Interviewer: The target is L-dopachrome isomerase from Agaricomycetes.

Target sequence: MPSVELKTNVRVADPKAFSLEFSKFAAETLGKPESYISVHYNYSELLTFNGSFDPAVIVSVISLDNINPKANEEYSRKFFAFFKEKLGVPDDRGYM

Starting minibinder: DDSDSSSLYRIRFFMLRNEAGAAAALAEVDPEAARVFLEMIGDDDKEPVEFVDDDGNEFTLLVRVDRSGGRLTYLIMLAERLPLQ

Predicted starting complex, target first:
Amino acid sequence: MPSVELKTNVRVADPKAFSLEFSKFAAETLGKPESYISVHYNYSELLTFNGSFDPAVIVSVISLDNINPKANEEYSRKFFAFFKEKLGVPDDRGYM
Amino acid sequence: DDSDSSSLYRIRFFMLRNEAGAAAALAEVDPEAARVFLEMIGDDDKEPVEFVDDDGNEFTLLVRVDRSGGRLTYLIMLAERLPLQ
Repeated sequence: MPSVELKTNVRVADPKAFSLEFSKFAAETLGKPESYISVHYNYSELLTFNGSFDPAVIVSVISLDNINPKANEEYSRKFFAFFKEKLGVPDDRGYM
Repeated sequence: DDSDSSSLYRIRFFMLRNEAGAAAALAEVDPEAARVFLEMIGDDDKEPVEFVDDDGNEFTLLVRVDRSGGRLTYLIMLAERLPLQ
């Protein structure tokens, strides 16, 4: 049963819509039915690393799968693409 | 091992624009991961690095640098193999 937590200081305009979209994305990417997926968008404007409020996204996934380095690289590519599109991390205007 | 078709992994994806911030985020998980990250910075071949920390925990670290949007963004995957038991 995959549990997916996203910890970030990046605010989204509609957290519920984002969380539902993230849930569908996670299910598709991990190859699991959405009914087995748990996601948590954990936003805090107070999150810092090295004393900085620069945009940060940390996603934790626990999955019971036969995972190898090539599969992990493919997961990373899909997750990064999703976060770049939906959180706008390289785009620092609008909702940061 | 193929006889154990189920493997348990804790995978973390990091996206940060601050090198020292990325190292701090990794160190929060495992100090060795932060050290390996700092050695990998600037390497464009994107080859994953496997390592074992002092407690015997097995990790794979992947680091990519994304320059879109006019700023560097560190895209980091840290996979930890967990015991099945």

Designer: Structures and binding effects here are predictions, not measurements, and may be mistaken.

Interviewer: Take Y9E+F13A+D66V+A79V. Binder Y9 touches target I67, F13 nestles among the target's V59, Y75, S76, F79 and F80, D66 pairs with its K84, and A79 grazes its N72. What happens?

Designer: The calculation strongly disfavors it and finds no reliable pose. Removing two aromatic rings and a salt bridge together probably costs too much.

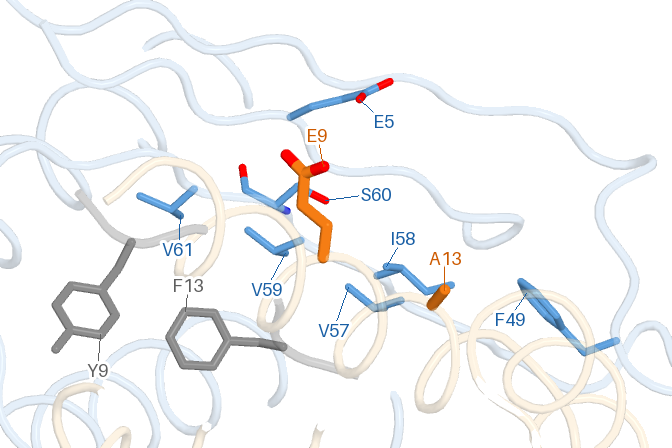
F13A and Y9E overlaid on the parent's pose near target V57 to V61, with old side chains gray, new ones orange and target residues blue. Here and below, any dashes link polar atoms that lie close in one sampled model; the text follows the consensus of the predictions, so the two can differ.

Interviewer: What about F13Y+A25L+G69I? Besides changing F13, it alters binder A25, against target F49, and G69, which skims target P90.

Designer: It is inferior by the score. L25 adds target I58 and I69 reaches target K84 and V89, but Y13 trades target Y75 for F83. Its hydroxyl may suit these greasy surroundings poorly.

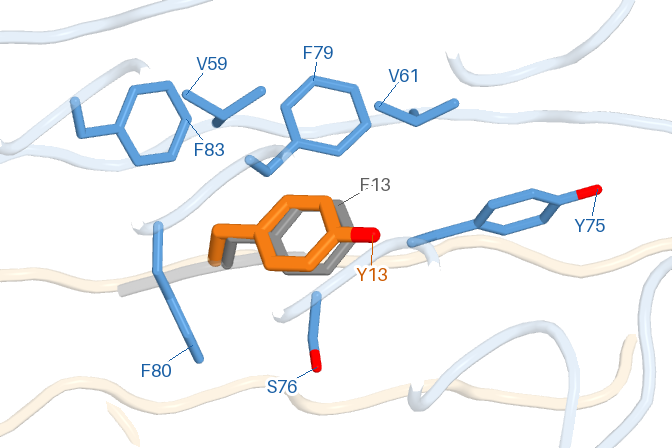
F13Y among target V59, Y75, F79, F80 and F83.

Interviewer: And F13A+N18S+D66V? Binder F13 and D66 change again, with N18, which brushes target S52 and D54.

Designer: That is predicted to weaken binding. A13 keeps its backbone hydrogen bond to target V59 but loses all its packing, and V66 gives up the salt bridge. Backbone pairing apparently needs side-chain support.

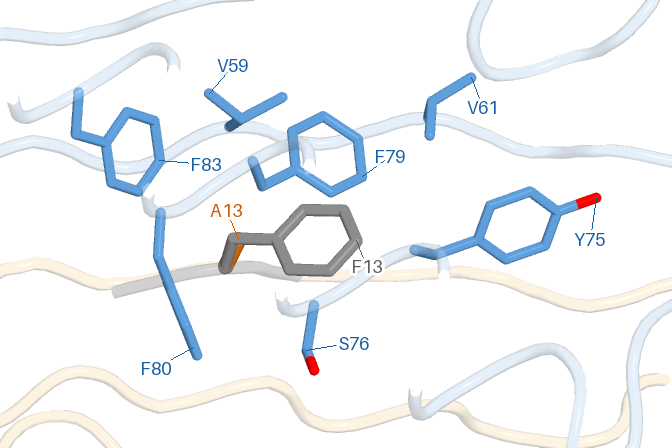
F13A beside target V59, Y75, F79 and F80.

Interviewer: In F14L+R17E+T60S, binder F14 rests on target I58, R17 lies against target V89 and P90, hydrogen-bonding to V89's backbone, and T60 has no lasting contact.

Designer: The calculation favors this mutant, so it becomes the parent. L14 still covers target I58, E17 moves to target P55, and S60 grazes target P69. These contacts don't readily explain the gain.

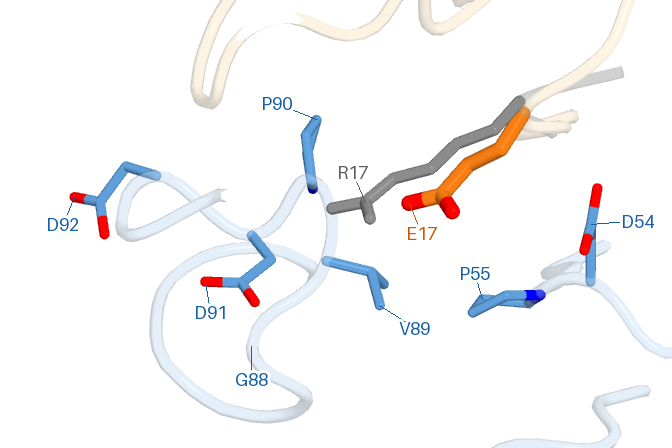
R17E near target P55, V89 and P90.

Interviewer: How does L14Y+R64Y+A79M fare? Binder L14 sits on target I58, while R64 and A79 just reach target R77 and N72.

Designer: By the score it is far inferior. Y14 keeps target I58, Y64 gains target F80, and M79 meets target P69 and N72. The bulkier residues at 14 and 79 may fit awkwardly, despite the added contact.

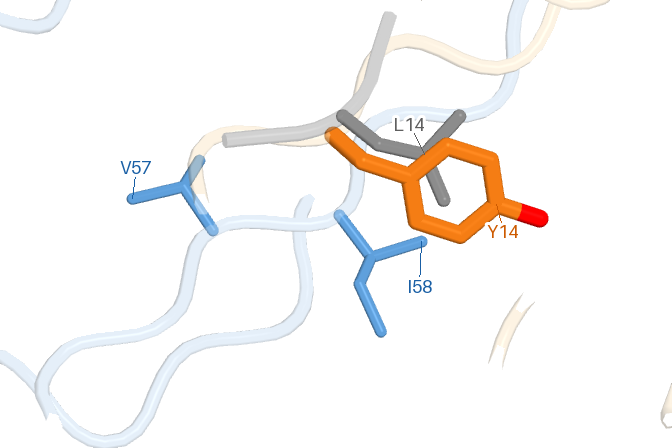
L14Y beside target V57 and I58.

Interviewer: Consider Y9W+R12T+L62R. Binder Y9 lies along target I67, N68 and P69, R12 against target S60, and L62 against target E73.

Designer: The score is essentially unchanged, and the parent stays. W9 pairs with target S63's backbone and R62 forms a salt bridge to target E73, but the shorter T12 makes only faint contact. Gains and losses may cancel.

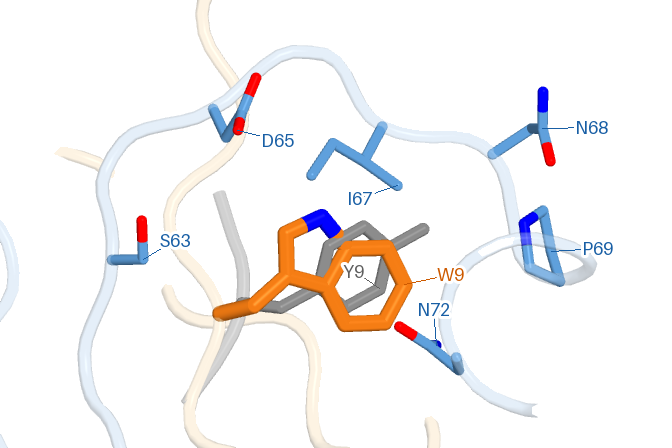
Y9W near target S63, I67, N68 and P69.

Interviewer: What of L14V+E17K+A79W? The binder's L14 covers target I58, E17 touches target P55, and A79 skims target N72.

Designer: Predicted binding weakens sharply, and the pose shifts. V14 hardly reaches target I58, K17 moves to target M96, and W79 lands on target P69. Shrinking one contact while enlarging another may unseat the binder.

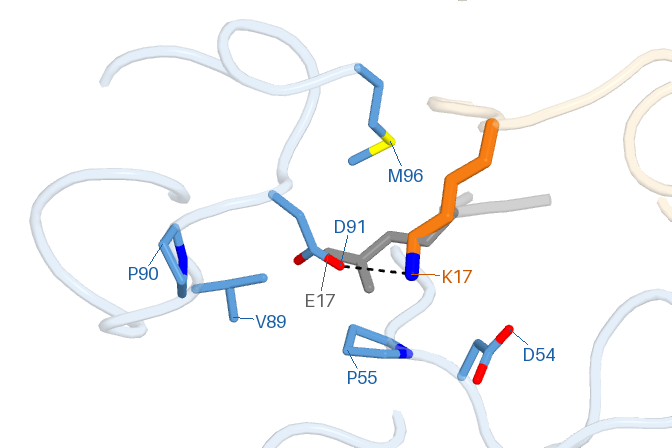
E17K with target P55, D91 and M96.

Interviewer: L14P+E17K+D66N changes those same binder contacts with target I58 and P55, plus D66, now only grazing target P90.

Designer: It is heavily disfavored by the calculation, with no dependable pose. Proline lacks a backbone NH and probably distorts the strand that pairs with the target.

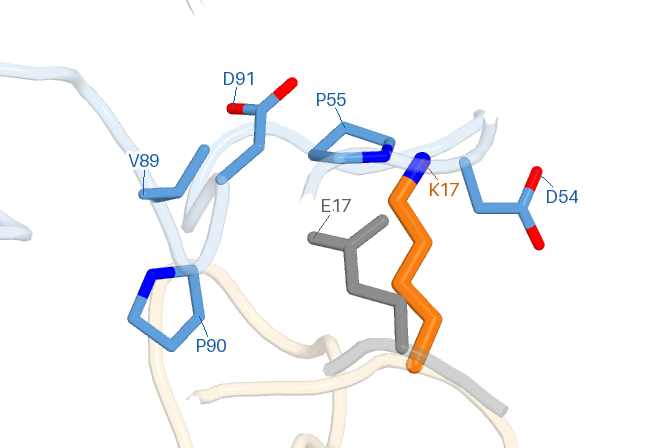
E17K overlaid on the parent's pose near target D54, P55 and D91.

Interviewer: Take S6L+Y9W+L75E+I76V. Binder S6 has no stable contact, Y9 lies along target I67 to P69, L75 rests on target F80, and I76 brushes it.

Designer: This one is superior by the score and becomes the parent. L6 packs against target L64, D65 and N66, while W9 pairs with target S63 and touches its P69 and K70. E75 keeps target F80 and adds a salt bridge to K84, and V76 changes little. Extra packing and a complementary charge plausibly contribute together.

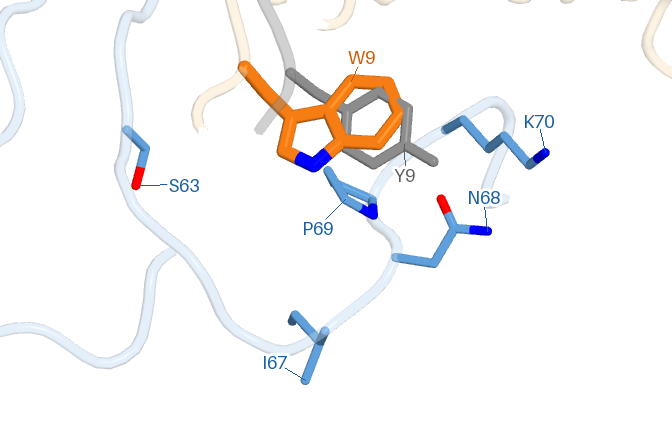
Y9W with target S63, P69 and K70.

Interviewer: And R12T+L62R+D66V? Binder R12 touches target S60, L62 meets target A71 and E73, and D66 again pairs with target K84.

Designer: The calculation rates it about level, so the parent stands. R62 retains target E73, T12 makes only glancing contact, and V66 loses the salt bridge. That bridge seems dispensable here, perhaps because binder E75 supplies another.

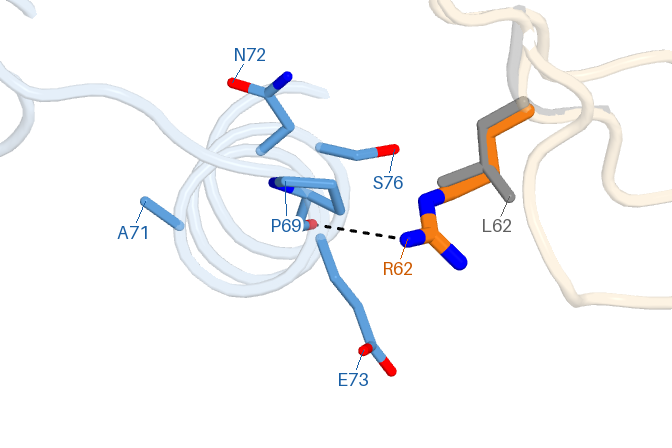
L62R near target A71, N72 and E73.

Interviewer: What about L62R+Y74V+A79T? Binder L62 meets target A71 and E73, Y74 has no regular partner, and A79 skims target K70 and A71.

Designer: It is predicted to strengthen binding and becomes the parent. R62 hydrogen-bonds to target N72 and keeps E73, T79 grazes that asparagine, and V74 stays clear. Binder W9 shifts onto target D65 and I67, hydrogen-bonding to D65's backbone. Those bonds may help, but L62R appeared in two level mutants, so it cannot take sole credit.

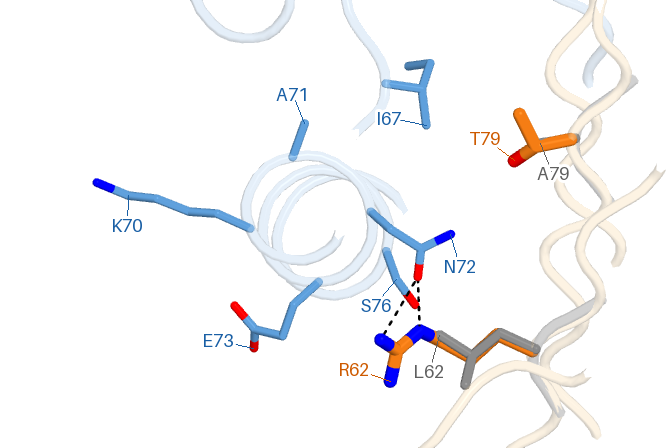
L62R and A79T near target I67, N72 and E73.

Interviewer: Next is L6R+N18D+R62L. Binder L6 rests on target D65 and N66, while N18 and R62 hydrogen-bond to target D54 and N72, respectively.

Designer: The calculation disfavors it. R6 gains a salt bridge to target D65, but D18 brings negative charge beside target D54, and L62 cannot keep the bond to target N72. Repulsion and lost hydrogen bonds probably outweigh the bridge.

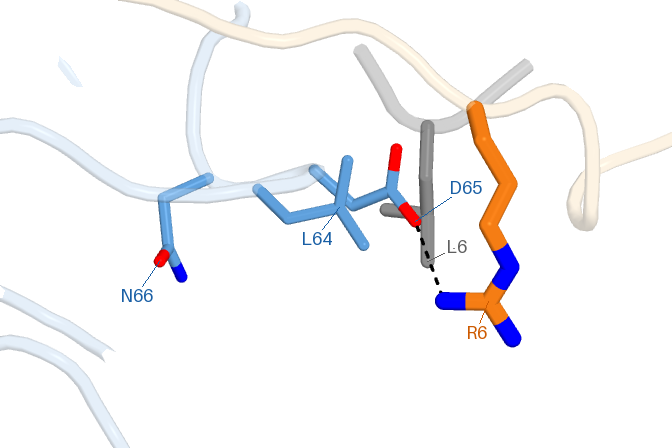
L6R beside target L64, D65 and N66.

Interviewer: In D2S+L8N+L16E+E75D, binder D2 has no fixed contact, L8 covers target I62, L16 covers target F49 and A56, and E75 engages target F80 and K84.

Designer: This mutant is far inferior by the score, and no convincing pose emerges. Polar replacements for the two leucines likely cover those hydrophobic surfaces poorly, and aspartate shortens the reach from position 75.

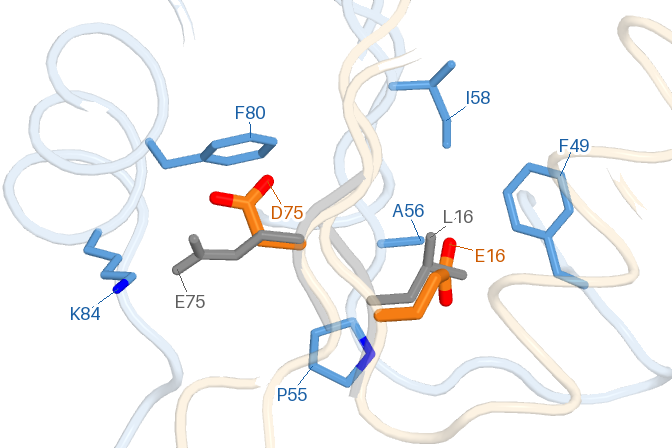
L16E and E75D overlaid on the parent's pose near target F49, A56, F80 and K84.

Interviewer: How about L6E+E75P+M77A? Binder L6 touches target D65 and N66, E75 target F80 and K84, and M77 target N72, Y75 and S76.

Designer: Binding is predicted to weaken greatly. E6 sits against acidic target D65, P75 loses the salt bridge, and A77 only brushes target S76. Proline may also disrupt its strand, so several causes are plausible.

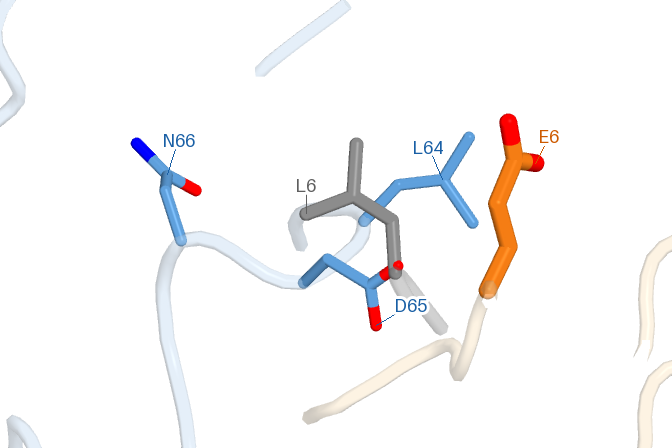
L6E beside target L64, D65 and N66.

Interviewer: Consider F13Y+E75K+V76A. Binder F13 packs among target V59, Y75, F79, F80 and F83, E75 pairs with target K84, and V76 skims target F80.

Designer: The calculation disfavors it by a wide margin. Y13 again loses target Y75, this time with F83. K75 swaps target K84 for D91, and A76 still skims target F80. The new salt bridge seems unable to offset the lost packing.

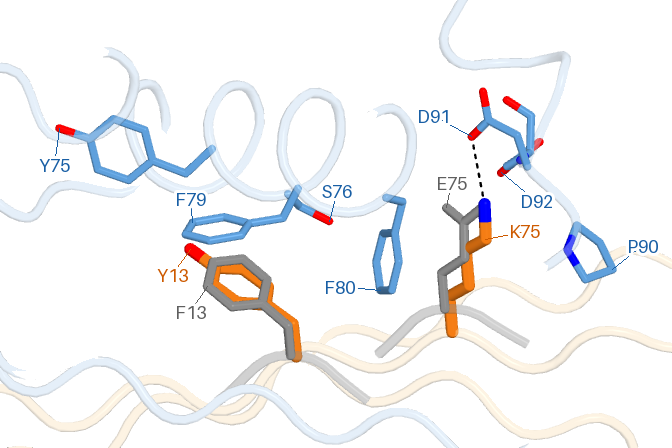
F13Y and E75K with target Y75, F79, F80 and D91.

Interviewer: What does L6S+A25R+T79I do? Binder L6 lies on target D65 and N66, A25 on target F49, and T79 lightly on target N72.

Designer: It is much inferior by the score. S6 merely grazes target L64, R25 stays on target F49, and I79 presses on target I67 and N72. Binder N18 also loses its bond to target D54. Lost packing at 6 and added bulk at 25 could both matter.

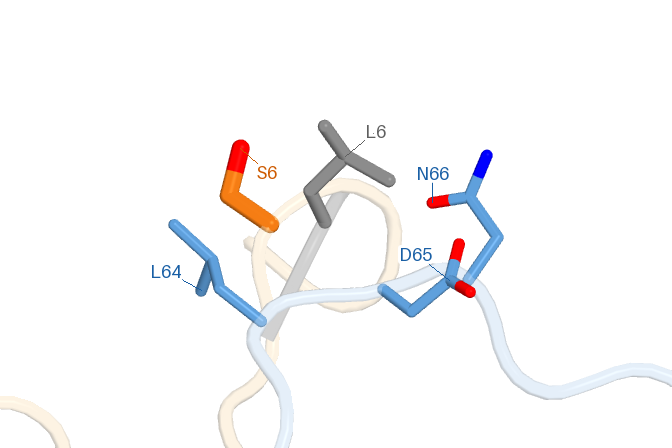
L6S near target L64, D65 and N66.

Interviewer: And L14Y+S60E+R71A+E75D? Binder L14 covers target I58, S60 brushes target N72, R71 brushes target P90 and R93, and E75 engages target F80 and K84.

Designer: It is strongly disfavored by the calculation and has no trustworthy pose. L14Y and E75D each appeared in another poor mutant, making them suspects, though neither is isolated.

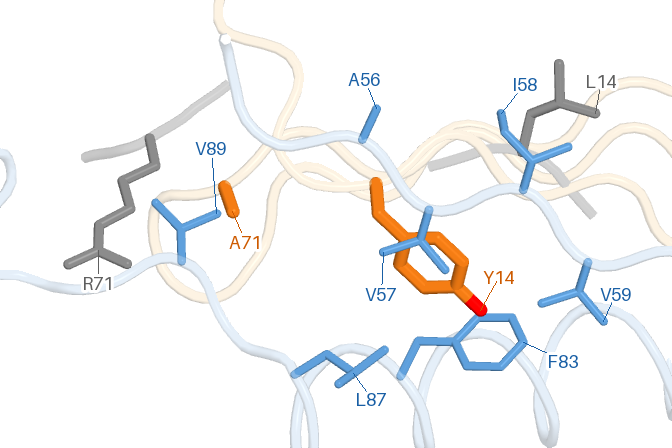
L14Y and R71A overlaid on the parent's pose near target V57, I58 and V89.

Interviewer: Which design is best overall?

Designer: The one carrying F14L+R17E+T60S, S6L+Y9W+L75E+I76V and L62R+Y74V+A79T. It is far superior to the start by the score, with a confidently predicted interface.

Its sequence: DDSDSLSLWRIRFLMLENEAGAAAALAEVDPEAARVFLEMIGDDDKEPVEFVDDDGNEFSLRVRVDRSGGRLTVEVMLTERLPLQ

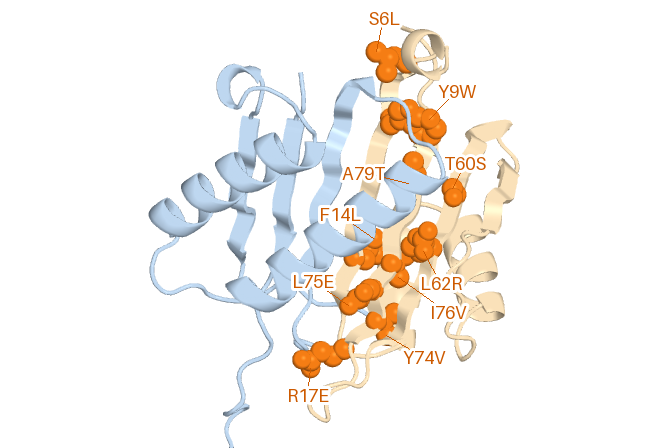
The final complex, with the target pale blue, the binder pale orange and side chains that differ from the start as orange spheres.

Interviewer: What does this target want from a binder?

Designer: The predictions favor a strand whose residues 7, 9, 11, 13 and 15 pair with the target backbone at D65, S63, V61, V59 and V57. Binder F13 and M15 fill the hydrophobic patch around target F80 and F83, and leucines at 8, 14 and 16 cover target I62, I58 and F49. Binder L6 and W9 pack near target D65, and M77 against target Y75.

Around that core, they favor binder E75 facing target K84, R62 by target N72 and E73, N18 by target D54, and small residues at 25 and 79. They disfavor alanine or tyrosine at 13, proline in the strands, polar replacements for those leucines, and acids beside target D54 or D65. Because edits come in groups, each single-position preference remains an inference.